The target was the YciI family protein from Planomicrobium okeanokoites.

Target sequence: MKYLCLGYYNKEKMDALPTEEVEGIMLECQTHIKNLYSSSNVLMDVGISQEVHRLKRVNGEIQTESGMPNQLEKVIGSAFILEAENMDKAIQIASLHPTVQVKRGEQLGWEIEIFAIDSFDLKE

Starting binder: QERRRRLALSFMAFLFRFMRRKYRKALREAADDGGDEDAKEEIRKIKRALKRMRAMMREFYEEFFEEEEEEQ

All structures and outcomes were computed, not measured by experiment.

## Mutant 1

Per the model, mutating binder phenylalanine 18 to glutamine and methionine 53 to isoleucine probably left target recognition intact. Gln18 kept the ring's contact with target Met14 and added a hydrogen bond to target Tyr9. Ile53 stayed on target Met26 but traded Glu23 for Val22. The starting binder remained the template, the best design so far.

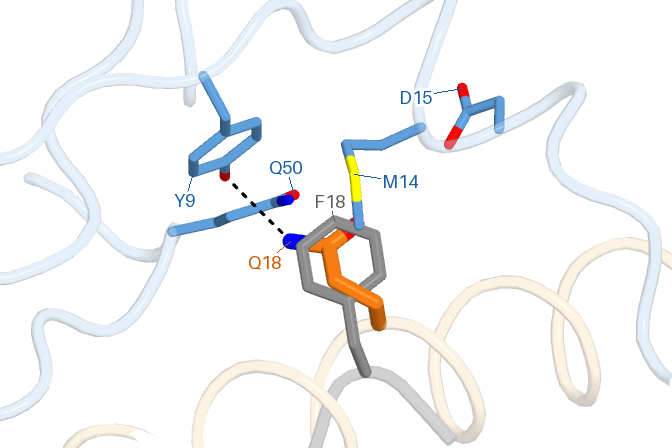
Phenylalanine 18 (old side chain, gray) to glutamine (new, orange), with target Tyr9 and Met14 (blue). Here and below, any dashes link polar atoms that lie close in one sampled model; the text counts only contacts that most of the models share.

## Mutant 2

The arginine 3 to isoleucine mutant was predicted to bind as strongly as the template. This loop position had no stable partner, and isoleucine only grazed target Leu43.

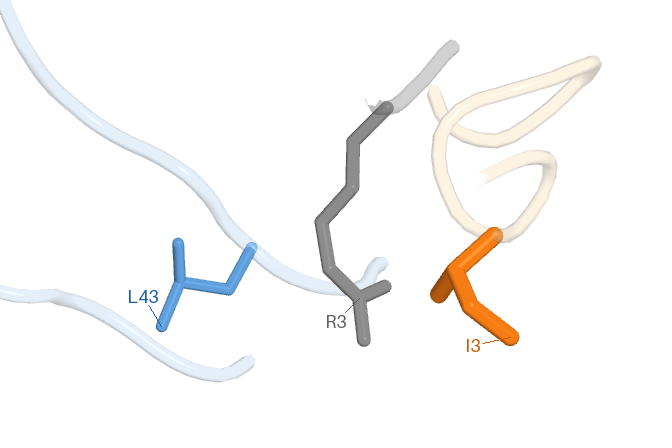
Arginine 3 to isoleucine near target Leu43, with the old binder superimposed.

## Mutant 3

With methionine 19 to valine and methionine 53 to leucine, predicted binding went down. Met19, in the binder's first helix, had rested on target Thr19 and Val22, and Met53, in the second, on target Glu23 and Met26. The mutant could not be placed reliably, so contacts offered no explanation.

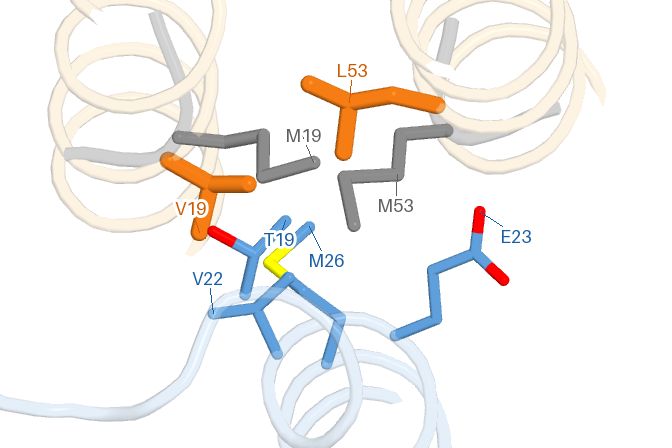
Methionine 19 to valine and methionine 53 to leucine, with target Thr19, Val22, Glu23 and Met26.

## Mutant 4

The leucine 7 to valine mutant paralleled the template in modelled binding. The shorter loop residue kept target Met44 and Asp45 but lost Leu43 and a backbone hydrogen bond to Tyr37. A new bond from binder Ser10 to the target Val46 backbone may have compensated.

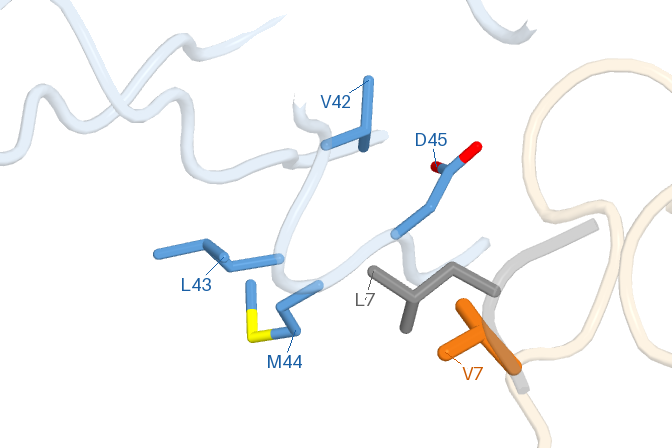
Leucine 7 to valine, with target Leu43, Met44 and Asp45.

## Mutant 5

Per the model, lysine 22 to methionine probably impaired recognition. The first-helix lysine had hydrogen-bonded to the backbone of target Asp15 and Leu17. Methionine's side chain cannot donate such bonds, a plausible cause, although the mutant's placement was uncertain.

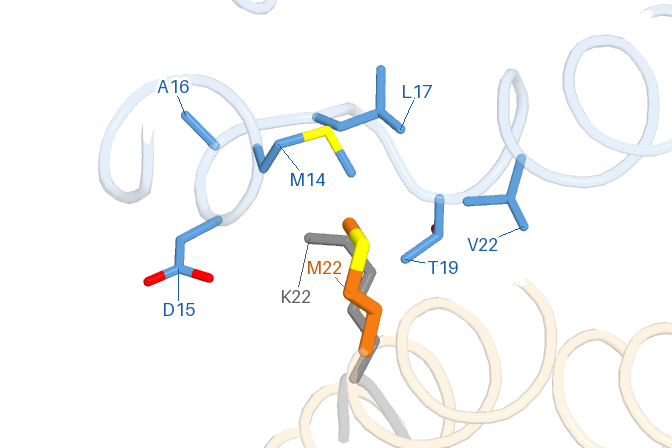
Lysine 22 to methionine, with target Asp15 and Leu17.

## Mutant 6

The alanine 8 to tryptophan mutant was expected to bind about as strongly. From the binder's loop, the large ring reached beyond target Tyr37 to Gln30 and Ile33. Binder Ser10 and Phe60 lost contacts, perhaps cancelling the gain.

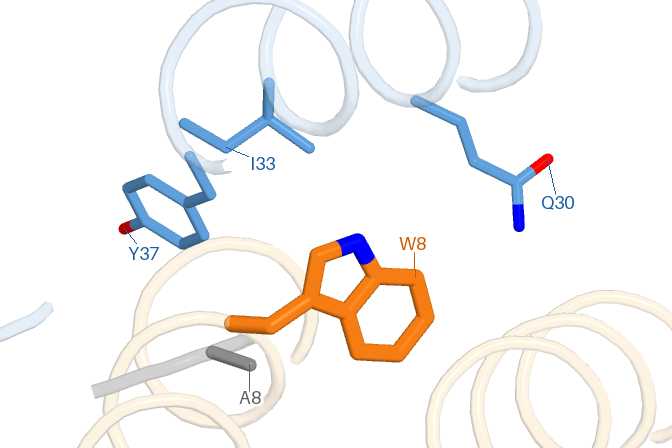
Alanine 8 to tryptophan, with target Gln30, Ile33 and Tyr37.

## Mutant 7

With methionine 12 to aspartate, computed binding went up. In the first helix, methionine had lain against target Met26, Cys29 and Gln30. Aspartate gave up Cys29 but hydrogen-bonded to Gln30, suggesting that this target amide preferred a polar partner. This mutant became the template.

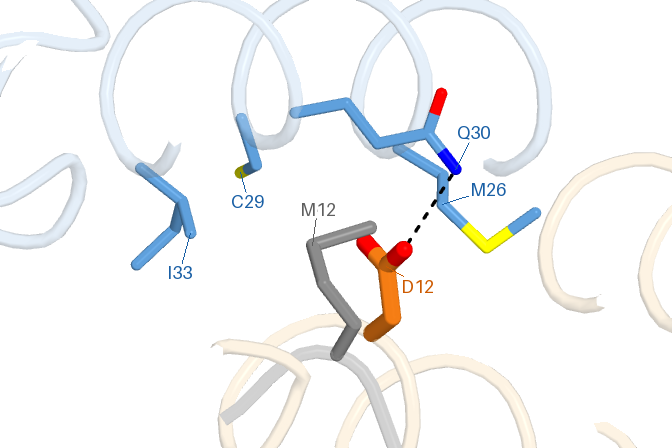
Methionine 12 to aspartate, with target Met26, Cys29 and Gln30.

## Mutant 8

Phenylalanine 60 to isoleucine with phenylalanine 64 to methionine matched the template's predicted binding. These second-helix positions still covered target Gln30, Ile33, Lys34 and Tyr37, so aromatic rings seemed unnecessary there.

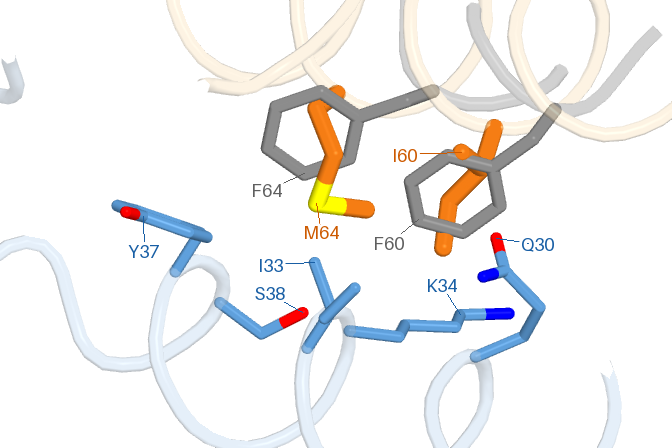
Phenylalanine 60 to isoleucine and phenylalanine 64 to methionine, with target Ile33, Lys34 and Tyr37.

## Mutant 9

In the model, phenylalanine 11 to methionine with methionine 56 to asparagine probably preserved recognition. Met11, in the first helix, kept target Cys29, His97 and Trp110 but lost Pro98 and Thr99. Asn56, in the second, kept target Met26 and hydrogen-bonded to Gln30. New binder contacts with target Ile33 and Tyr37 may have offset the losses.

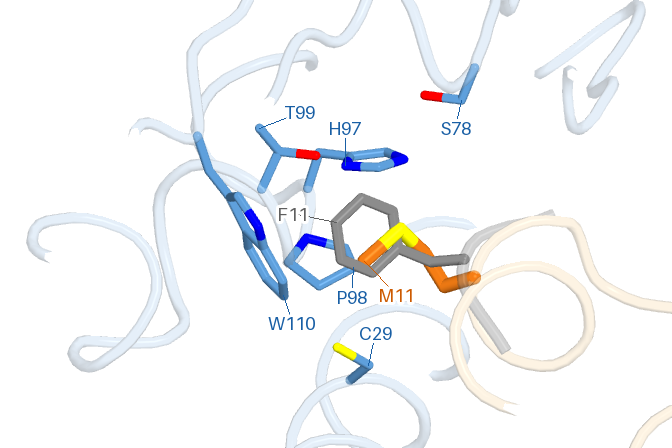
Phenylalanine 11 to methionine, with target Cys29, His97 and Trp110.

## Mutant 10

The mutant combining alanine 8 to serine and arginine 17 to tyrosine was predicted to bind equally well. Ser8 left target Tyr37, and Tyr17, in the first helix, lost arginine's hydrogen bond to the target Ile48 backbone. Neither contact appeared essential.

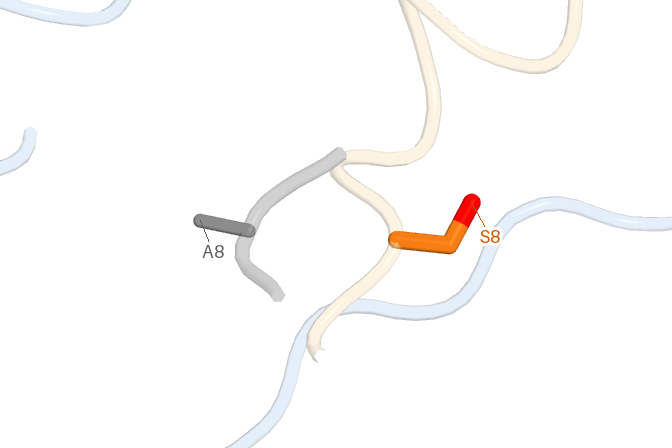
Alanine 8 to serine, with the old binder superimposed.

## Mutant 11

With aspartate 12 to lysine and arginine 17 to lysine, predicted binding fell sharply. Lys12 still touched target Met26 and Gln30 but no longer hydrogen-bonded to the latter, while position 17 switched its bond to target Ser49. Since Arg17 had seemed replaceable, the lost bond or reversed charge at position 12 was the likelier cause, though it was not isolated.

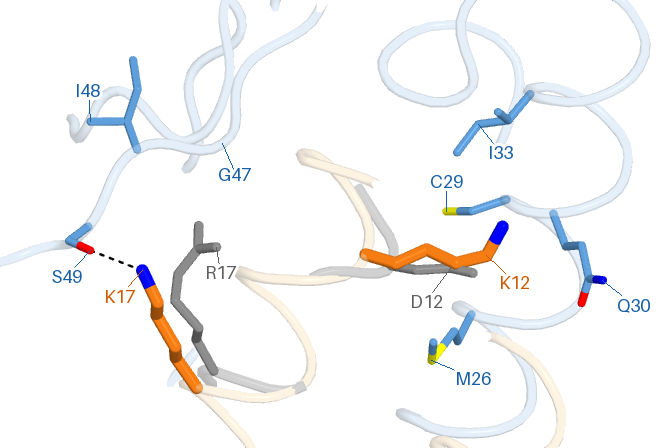
Aspartate 12 to lysine and arginine 17 to lysine, with target Gln30, Ile48 and Ser49.

## Mutant 12

Leucine 9 to proline with phenylalanine 11 to isoleucine outperformed the template in modelled binding. Leu9 had lacked a stable partner, whereas Pro9 met target Ile33 and may have stiffened the binder's loop. Ile11 kept target Cys29 and Trp110, exchanging His97, Pro98 and Thr99 for Ile33. Neither mutation could be credited alone, and both joined the template.

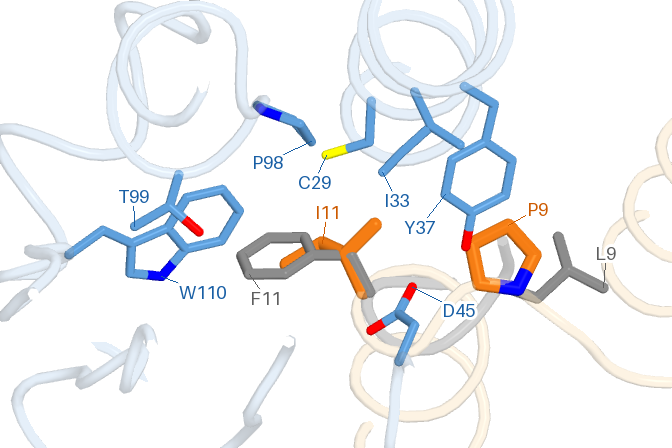
Leucine 9 to proline and phenylalanine 11 to isoleucine, with target Cys29, Ile33 and Trp110.

## Mutant 13

Per the model, isoleucine 46 to methionine with methionine 56 to isoleucine probably left recognition intact. In the second helix, Met46 made fuller contact with target Thr19, and Ile56 still covered target Met26 and Leu27. Binder Ile11 lost some packing, possibly balancing the gain.

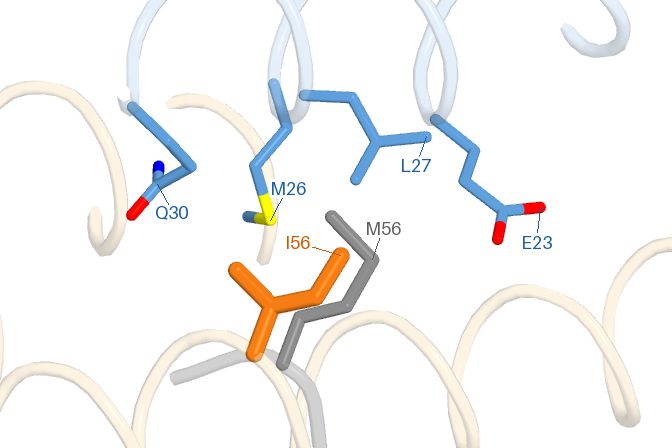
Methionine 56 to isoleucine, with target Met26, Leu27 and Gln30.

## Mutant 14

The mutant combining lysine 22 to asparagine and isoleucine 46 to lysine was expected to bind less strongly. Asn22 hydrogen-bonded to target Leu17 and Thr19 instead of the Asp15 backbone, while Lys46 leaned on target Thr19. Together with mutant 5, this suggested that lysine's reach or charge mattered at position 22, although Lys46 may have contributed.

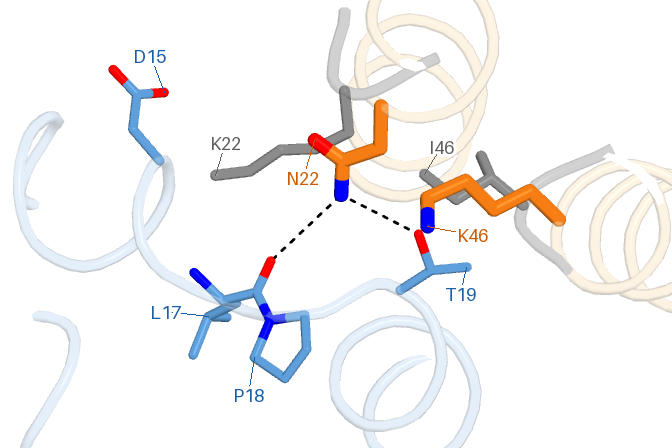
Lysine 22 to asparagine and isoleucine 46 to lysine, with target Asp15, Leu17 and Thr19.

## Mutant 15

With aspartate 12 to glutamine and glutamate 63 to arginine, computed binding stayed put. Gln12 preserved the hydrogen bond to target Gln30, suggesting that the bond mattered more than negative charge. Position 63, in the second helix, lost its salt bridge to target Lys34 without evident cost.

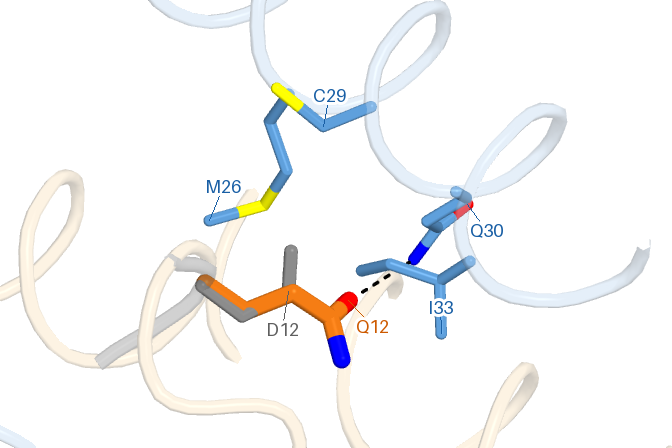
Aspartate 12 to glutamine, with target Gln30 and Ile33.

## Mutant 16

Serine 10 to glycine with methionine 19 to valine surpassed the template's predicted binding. At the start of the first helix, Gly10 shed serine's side-chain contacts but kept a backbone hydrogen bond to Asp45 on a target strand. Val19 retained target Thr19 and Val22, while binder Ile11 and Phe14 gained target His97 and Gly77, respectively.

Glycine may have let the helix settle differently, but its effect was not isolated. Val19 had also appeared in mutant 3, so the surrounding sequence apparently mattered. Both mutations entered the template.

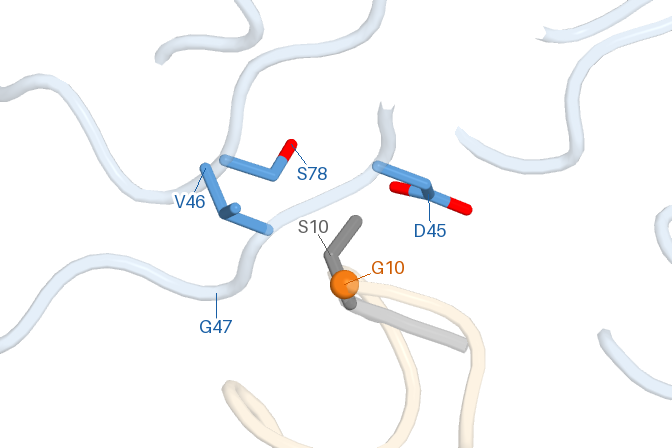
Serine 10 to glycine, with target Asp45 and Val46.

## Mutant 17

In the model, phenylalanine 60 to leucine probably preserved recognition. Leucine kept target Ile33 and Lys34 and exchanged Tyr37 for Gln30, apparently supplying enough nonpolar surface.

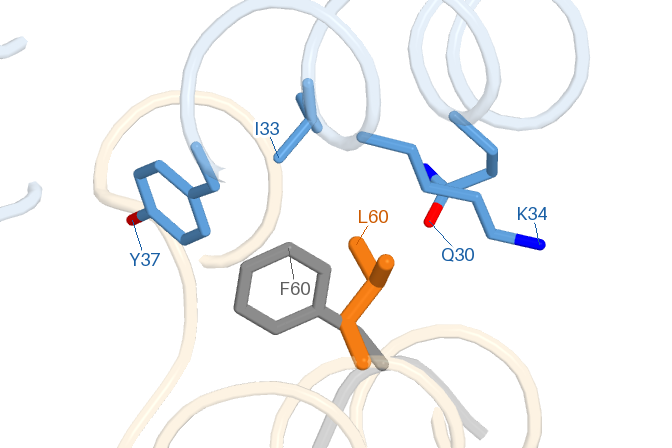
Phenylalanine 60 to leucine, with target Gln30, Ile33, Lys34 and Tyr37.

## Mutant 18

The mutant combining isoleucine 11 to glutamine and arginine 52 to lysine was predicted to bind far less strongly. Gln11 lost target His97 and Trp110, and its amide probably suited this largely nonpolar patch poorly. Lys52, in the second helix, still touched target Glu23 but lost the salt bridge. Either mutation, or both, could have been responsible.

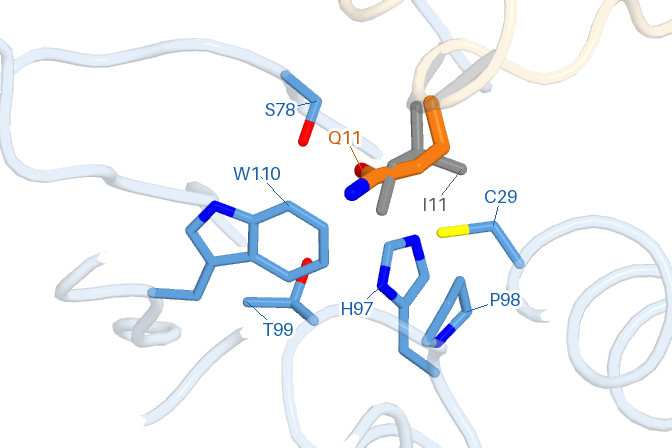
Isoleucine 11 to glutamine, with target Cys29, His97, Pro98 and Trp110.

## Mutant 19

With phenylalanine 60 to methionine, predicted binding held steady. Like leucine, methionine kept target Ile33 and Lys34 and traded Tyr37 for Gln30, again suggesting a tolerant site.

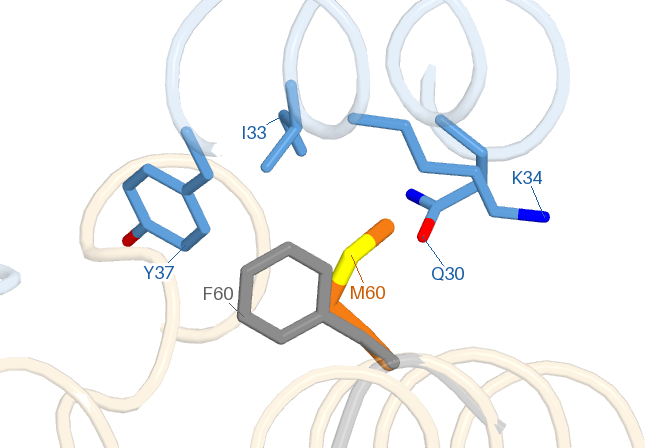
Phenylalanine 60 to methionine, with target Gln30, Ile33, Lys34 and Tyr37.

## What the predictions favored

Mutant 16 was the best design, with predicted binding far above the start. It carried leucine 9 to proline, serine 10 to glycine, phenylalanine 11 to isoleucine, methionine 12 to aspartate and methionine 19 to valine.

Final binder: QERRRRLAPGIDAFLFRFVRRKYRKALREAADDGGDEDAKEEIRKIKRALKRMRAMMREFYEEFFEEEEEEQ

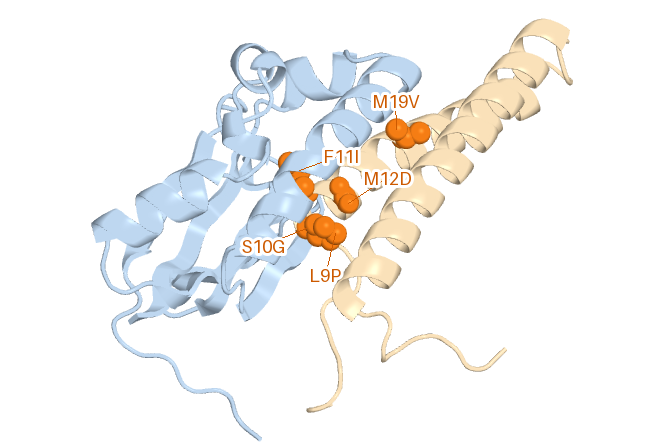
The final complex, with the target pale blue, the binder pale orange and mutated side chains as orange spheres.

On the binder's first helix, the predictions favored a nonpolar residue at position 11 against target Cys29 and Trp110, a hydrogen-bonding aspartate or glutamine at 12 for target Gln30, and lysine at 22 for the target backbone around Asp15. Pro9, Gly10 and Val19 were favored, though only within paired mutations. Binder Phe14 and Leu15 supplied further packing but were never varied.

On the second helix, the favored design covered target Met26 with Met53 and Met56 and paired Arg52 with target Glu23. Position 60 accepted several nonpolar side chains against target Ile33 and Lys34.

The predictions argued against replacing binder Lys22 and, on evidence from double mutants, against lysine at 12, glutamine at 11 and losing the Arg52 salt bridge. Extra contacts alone, as with binder Trp8, did not ensure stronger predicted binding.